The starting design was an 85-residue helical minibinder for HicA, the toxin of a toxin-antitoxin system from Clostridium. It had no reliably predicted position on the target.

Target sequence: MGQCERLYEKIKSNTKDVKFEDIDKLLINYGGFIKREGKGSHFVYKHPKLKGIQDYVTIPRARPVKKVYILKALRLFEQVMNF

Starting binder: LLERRLRELRAFIMRKLAEKYPGASAKQVRDQADETMAVYSGDIRRAVAAGDAKELSEILDDMFEVPEIGGGDAIKNKLLALVNQ

This is the structural model for those sequences.
Amino acid sequence: MGQCERLYEKIKSNTKDVKFEDIDKLLINYGGFIKREGKGSHFVYKHPKLKGIQDYVTIPRARPVKKVYILKALRLFEQVMNF
Amino acid sequence: LLERRLRELRAFIMRKLAEKYPGASAKQVRDQADETMAVYSGDIRRAVAAGDAKELSEILDDMFEVPEIGGGDAIKNKLLALVNQ
Repeated sequence: MGQCERLYEKIKSNTKDVKFEDIDKLLINYGGFIKREGKGSHFVYKHPKLKGIQDYVTIPRARPVKKVYILKALRLFEQVMNF
Repeated sequence: LLERRLRELRAFIMRKLAEKYPGASAKQVRDQADETMAVYSGDIRRAVAAGDAKELSEILDDMFEVPEIGGGDAIKNKLLALVNQ
């Protein structure tokens, strides 16, 4: 099992206790998302292949990241990776 | 007054999202606007409470940049009026 799949499964197995660094790494290093730092401690992730109204995720930096943001991030990641 | 301005801000975002994405359902527009408000409303409340007009302005500019919403000057000015004197 590769590093991408291991990280994805780690996050998916416990979406209520996900570190910001883990979801950031998944999206950037493996998902091909482009990150923009927003004012006020959040980051916006977009993917060039995803252009619809809900096809970006804004994740506030927090410890841990709230589950609602993790679930959306995973949905977009799965869409891009054809899971 | 702040809560009224936040409701107006959400309504503005919904209108602009519906204009930009005419194929989106009413639910999709509402859900995306609510997500946006969930991200930014805390920062807006804190900036207003601190009387920090510069911070508030920068938060609102960032909020509109992500969905590329134009025309927000009126609601932005109403929010800034809460902290400006």

All structures and outcomes here came from computation, not experiment. Each round made replacements in the parent, the best binder so far, and was compared with it.

Round 1 combined Thr36→Asn in helix 2 with Pro67→Met in helix 3; without a dependable pose, neither old residue had known contacts. The variant scored far above the start and became the parent. Asn36 hydrogen-bonded to the target's Tyr56, which Met67 only grazed. The new bond may have helped, as may removing a proline from a helix, but the two were not separated.

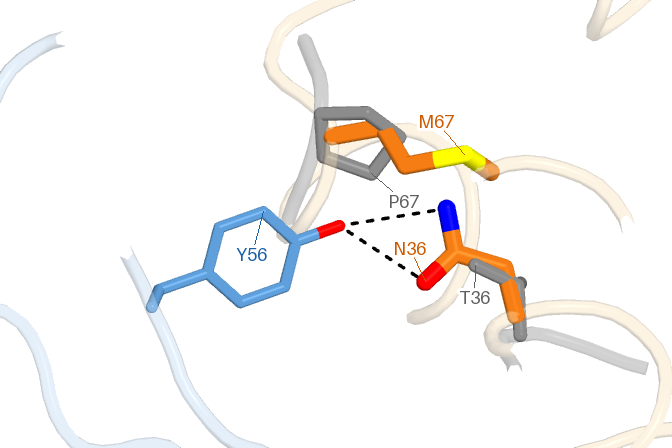
Thr36→Asn and Pro67→Met beside the target's Tyr56, with old side chains gray, new ones orange and target residues blue. Only one of the repeated predictions is pictured each time, with dashes for its possible hydrogen bonds; the text goes by what most predictions agree on, which may be fewer bonds.

Round 2 tried Val39→Ile in helix 2, where valine lay against the target's His42 and Thr58. This scored above the parent and was kept. Isoleucine retained both contacts and also reached the target's Pro60 and Tyr69, so its extra carbon probably filled the patch more completely.

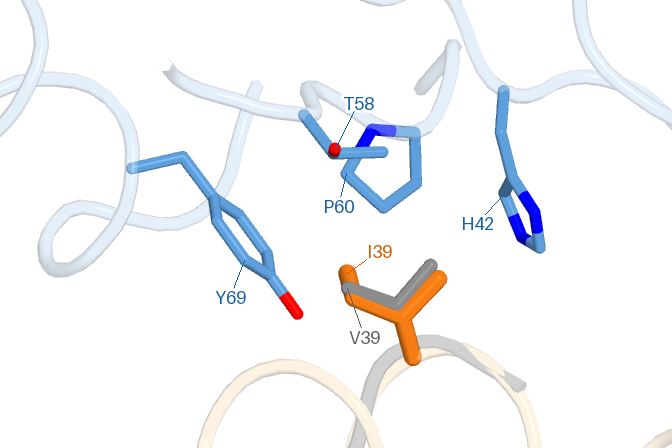
Val39→Ile with the target's His42, Thr58, Pro60 and Tyr69.

Round 3 brought Lys16→Gln, Met63→Leu and Asp73→Glu, in helices 1, 3 and 4, where none of the old residues consistently touched the target. Together they scored above the parent, and all were carried forward. The new residues made no lasting contact either, so the interface did not explain the gain.

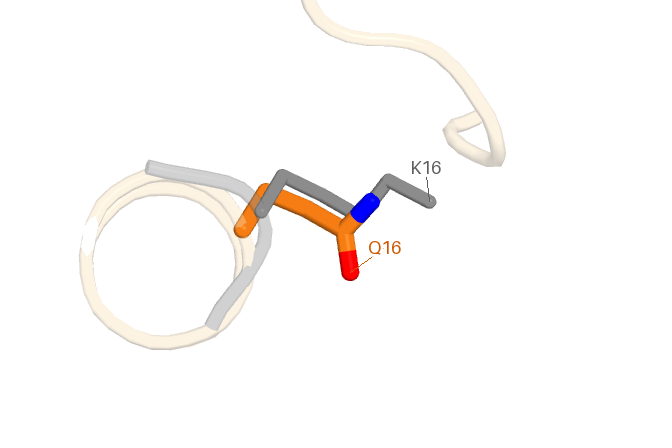
Lys16→Gln, with no target residue near enough to draw.

Round 4 made Val29→Phe and Gln32→Leu in helix 2 and Asp62→Ser in helix 3. Val29 had brushed the target's Ile53, while Gln32 packed on Ile53, Gln54 and Tyr56 and hydrogen-bonded to Tyr56 and Lys72. Asp62 had formed a salt bridge with the target's Arg36, rested on Gly38 and Lys39, and hydrogen-bonded to His42 and the Lys39 backbone.

The variant scored far below the parent and took a different pose. Phe29 met the target's Ile53, Leu32 kept only Ile53 and Gln54, and Ser62 lay on Val68. Losing two polar networks at once was the likely cost.

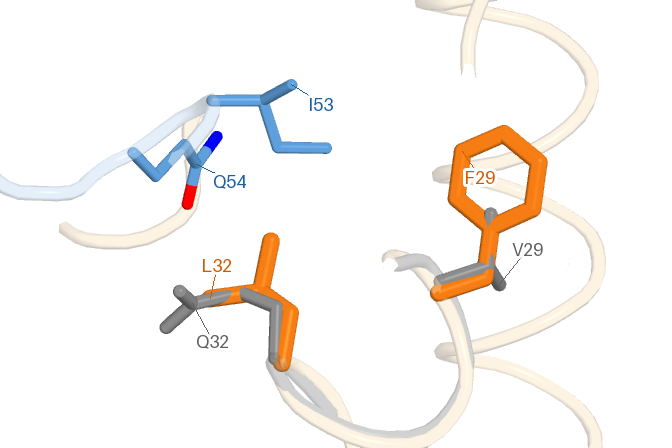
Gln32→Leu and Val29→Phe near the target's Ile53 and Gln54, with the old binder laid onto the new pose.

Round 5 tested Ala24→Lys, Glu58→Tyr and Glu68→Tyr. Ala24, in a loop, had touched the target's Ile53; Glu58, in helix 3, had packed and paired with Lys39; and Glu68, in another loop, had paired with Lys46. The result fell far below the parent. In an altered pose, Lys24 still touched Ile53, Tyr58 had no steady partner, and Tyr68 lay on the target's Tyr56 and hydrogen-bonded to Thr58. Neutral rings could not replace two salt bridges, which plausibly explained the drop.

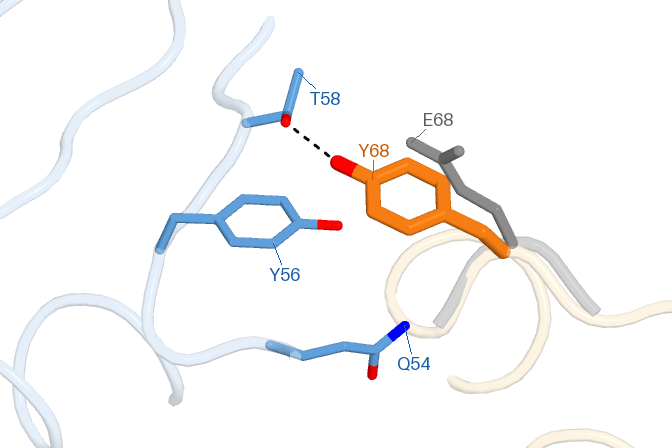
Glu68→Tyr with the target's Gln54, Tyr56 and Thr58, the old binder overlaid on the new pose.

Round 6 changed only Ala11→Glu, at a helix 1 position without regular target contact. It scored level with the parent, which stayed in place. Glutamate found no partner either, presumably explaining why the added charge mattered so little.

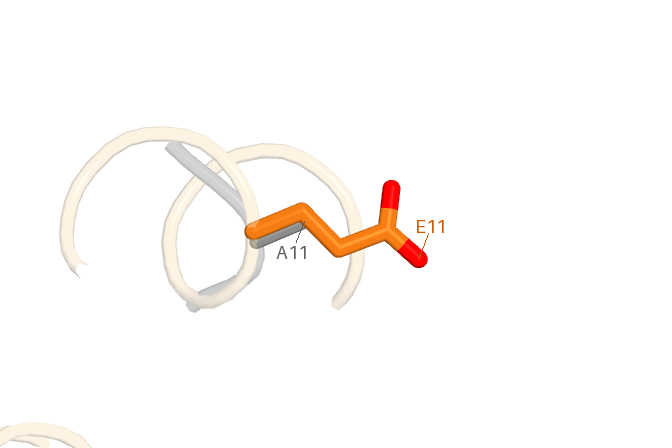
Ala11→Glu, with no target residue within drawing range.

Round 7 tried Tyr40→Thr in helix 2, where tyrosine both packed against and hydrogen-bonded to the target's His42. This single replacement scored far below the parent. Thr40 had no steady contact, and the pose changed. Threonine also carries a hydroxyl, but apparently lacked the reach and broad ring needed to hold the histidine.

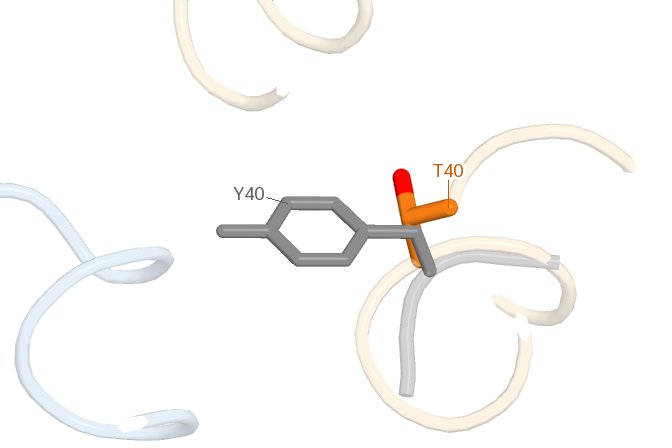
Tyr40→Thr, with the old binder laid onto the new pose and no target residue close enough to show.

Round 8 made Glu35→Asp in helix 2, where glutamate lay along the target's Lys72 and formed a salt bridge with it. The variant landed far below the parent. Aspartate kept the salt bridge but lost the packing, while the binder's Gln32 gained a hydrogen bond to the target's Ile53 backbone. Charge alone was evidently insufficient: glutamate's extra methylene probably supplied useful packing, and it also suits a helix better.

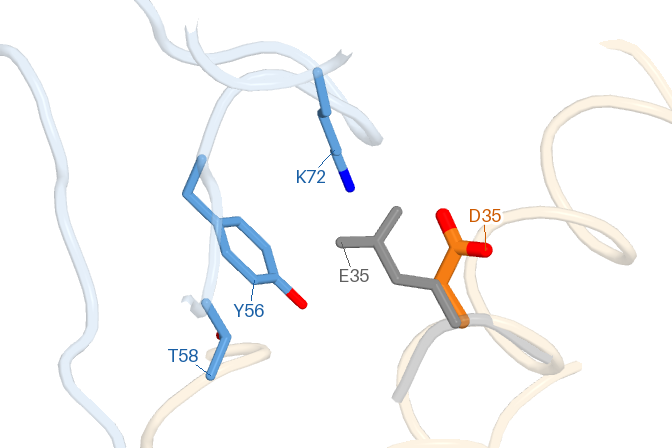
Glu35→Asp with the target's Tyr56, Thr58 and Lys72.

Round 9 tested Ala38→Glu, at a helix 2 position with no persistent target contact. It scored about even with the parent and was not adopted. Glu38 only skimmed the target's Lys66 and Tyr69, suggesting a tolerant position at the interface's rim.

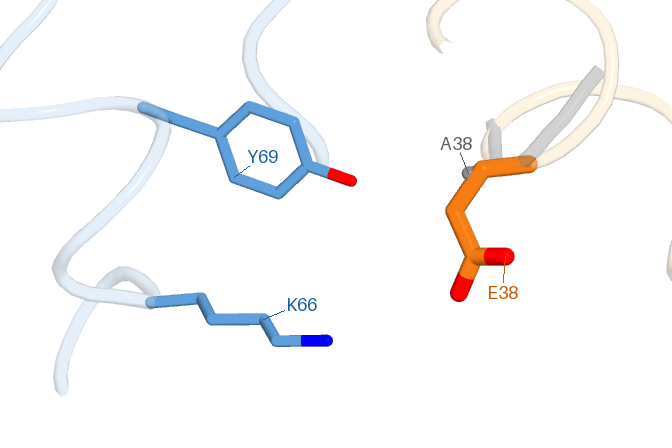
Ala38→Glu near the target's Lys66 and Tyr69.

Round 10 joined Glu35→Asp, at the contact with the target's Lys72, to Glu55→Leu and Ile59→Val in helix 3. Glu55 had paired with the target's Lys39, and Ile59 had packed on it. The combination scored far below the parent. Asp35 behaved as before, Leu55 and Val59 lost Lys39, and the binder's Glu58 lost its salt bridge there too. The binder's Val66 also gave up a backbone hydrogen bond to the target's Lys46. Since Asp35 alone had been very costly, the price of these further losses remained uncertain.

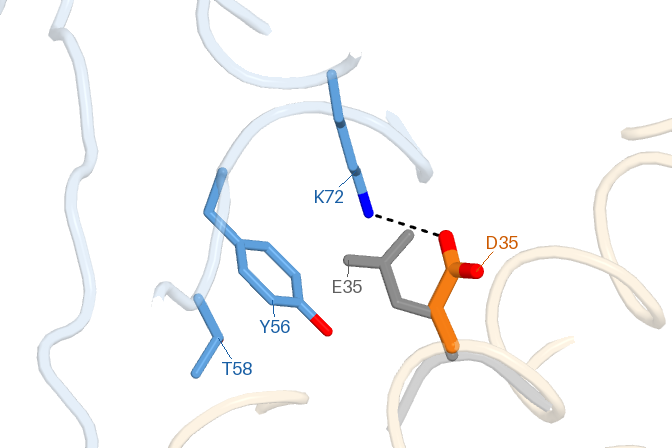
Glu35→Asp beside the target's Tyr56, Thr58 and Lys72.

Round 11 placed Gln28→Ile, Ile39→Leu and Asp43→Glu along helix 2. Gln28 had rested on the target's Gln54, Ile39 on His42, Thr58, Pro60 and Tyr69, and Asp43 lightly on Lys39, Gly40 and His42. These scored far below the parent. The binder repositioned, with Ile28 on the target's Ile53, Leu39 on Leu71, Lys72 and Arg75, and Glu43 paired with Lys67. Leucine's different branching may have fitted the original patch poorly, though it was not tested alone.

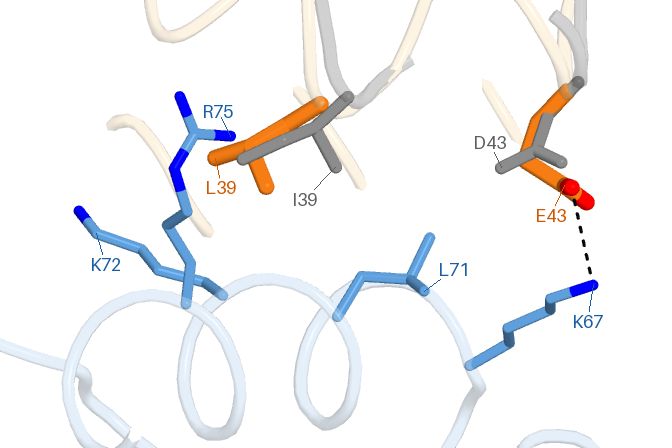
Ile39→Leu and Asp43→Glu with the target's Lys67, Leu71, Lys72 and Arg75, the old binder overlaid on the new pose.

Round 12 made Asn36→Leu, Asp43→Asn, Glu65→Lys and Val66→Ser. Asn36 had hydrogen-bonded to the target's Tyr56, and Asp43 had grazed the His42 region. In helix 3, Glu65 had brushed the target's Arg36 and Lys46, while Val66 packed on Val44 and Tyr56 and bonded through its backbone to Lys46.

The variant came in far below the parent. Leu36 packed on Tyr56 without the hydrogen bond, Asn43 remained peripheral, and Ser66 kept only the backbone bond. Lys65 put a positive charge beside the target's Arg36. Repulsion, lost packing and the missing hydrogen bond could each have contributed.

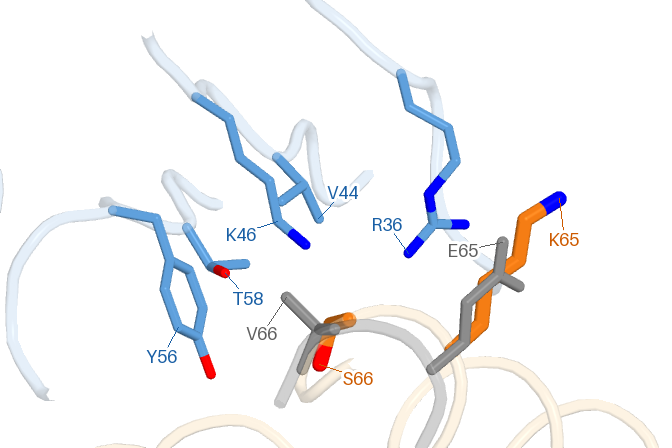
Val66→Ser and Glu65→Lys with the target's Arg36, Val44, Lys46, Tyr56 and Thr58.

Round 13 combined Gln32→Phe, Tyr40→Gln, Glu58→Thr and Glu65→Asp. Gln32 had linked the target's Tyr56 and Lys72, Tyr40 had held His42, Glu58 had paired with Lys39, and Glu65 had lain near Arg36 and Lys46. The set scored far below the parent. In a changed pose, Phe32 packed on the target's Ile53 and Gln54 without hydrogen bonds, Gln40 met Val68, Thr58 grazed Lys66, and Asp65 hydrogen-bonded to Tyr69. Several polar anchors had probably been removed at once.

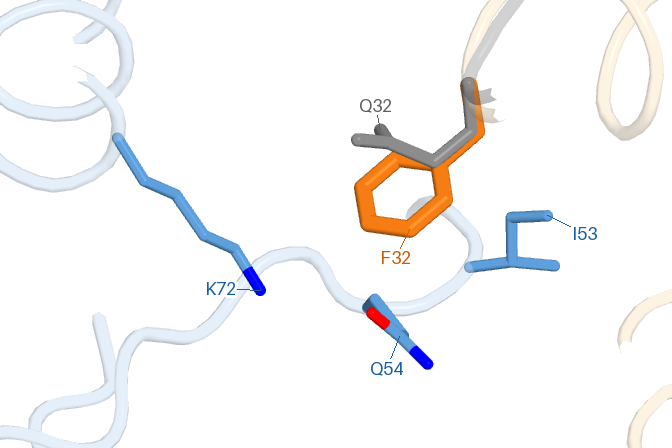
Gln32→Phe near the target's Ile53, Gln54 and Lys72, with the old binder laid onto the new pose.

Round 14 made Leu1→Ser, Ala11→Glu, Asp43→Asn and Val66→Thr. Leu1 and Ala11 had no steady target contact, and Asp43 only slight ones; Val66 had packed on the target's Val44 and Tyr56, its backbone bonded to Lys46. This variant scored above the parent and succeeded it.

Thr66 preserved valine's contacts and added a hydrogen bond to the target's Arg36, on which the binder's Glu65 now packed. Contacts at the other three positions were unchanged. Threonine, shaped like valine but bearing a hydroxyl, was a plausible source of the gain, although it was not isolated.

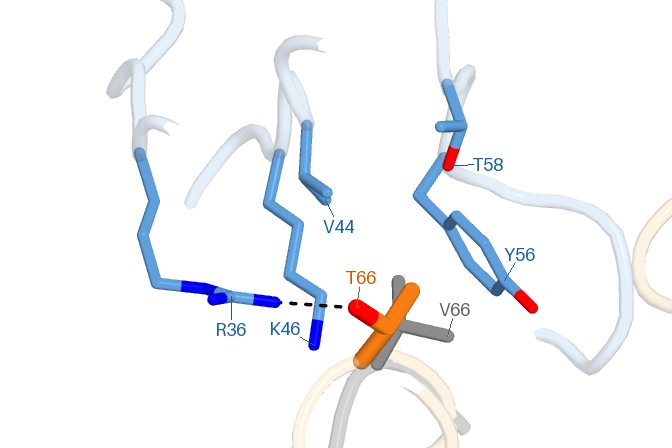
Val66→Thr with the target's Arg36, Val44, Lys46, Tyr56 and Thr58.

Round 15 tried Tyr21→Val, Glu35→Asp, Asn36→Leu and Tyr40→Thr. Tyr21, in a loop, had covered the target's Gly52 and Ile53; the others had engaged Lys72, Tyr56 and His42, respectively. The variant scored far below the parent and could not be placed reliably. Asp35 and Thr40 had each been damaging alone, so this said little about the other two replacements.

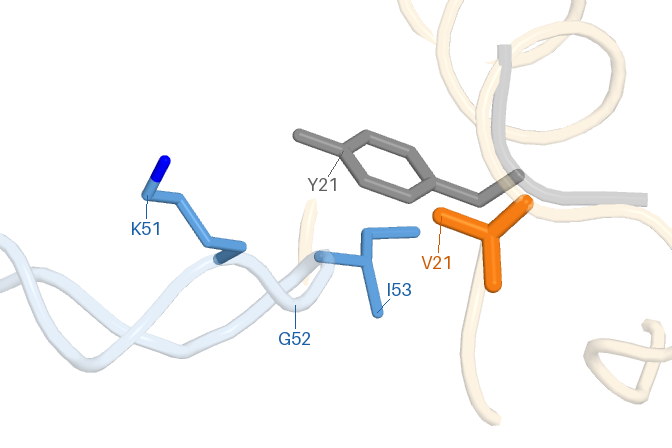
Tyr21→Val near the target's Lys51, Gly52 and Ile53, with the variant laid onto the earlier design's pose.

Round 16 paired Ile59→Trp with Thr66→Met. Ile59 had packed on the target's Lys39, and Thr66 had engaged Arg36, Val44, Lys46 and Tyr56. The pair scored far below the parent. The binder shifted, putting Trp59 on the target's Lys67, Val68 and Leu71, and Met66 on Val57, Val68, Tyr69 and Lys72. One or both larger side chains may have been too bulky for the original fit.

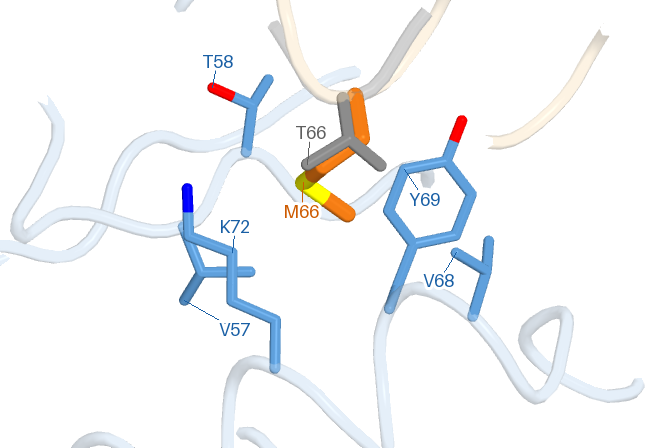
Thr66→Met with the target's Val57, Thr58, Val68, Tyr69 and Lys72, the old binder overlaid on the new pose.

The best design was therefore that of round 14, which carried the replacements from rounds 1, 2, 3 and 14. It scored far above the start and had a confidently predicted interface.

Final binder: SLERRLRELREFIMRQLAEKYPGASAKQVRDQADENMAIYSGNIRRAVAAGDAKELSEILDDLFETMEIGGGEAIKNKLLALVNQ

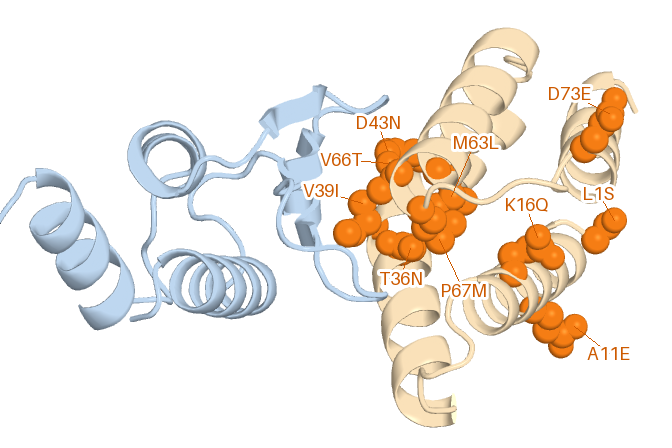
The final complex, with the target pale blue, the binder pale orange and side chains that differ from the start as orange spheres.

The predictions favored a binder that laid helices 2 and 3 across the target's strands and neighboring loops. Single replacements gave the clearest evidence: isoleucine at binder position 39 against the target's Thr58, Pro60 and Tyr69, tyrosine at 40 against His42, and glutamate at 35 along Lys72. Grouped replacements also supported hydrogen-bonding amides at 32 and 36 for the target's Tyr56, and a compact, branched residue at 66, with threonine both packing on Val44 and Tyr56 and bonding to Arg36.

Around that center, the modelled interface met positive charges with acids: the binder's Glu55 and Glu58 for the target's Lys39, Asp62 and Glu65 for Arg36, and Glu68 for Lys46. The binder's Leu17, Tyr21 and Ala24 gave the target's Ile53 nonpolar cover, while positions 11 and 38 tolerated glutamate. The predictions argued against shortening the side chains at 35 and 40 and, less directly, against trading polar anchors for hydrophobic residues, adding bulk at 59 and 66, or placing a positive charge beside the target's Arg36.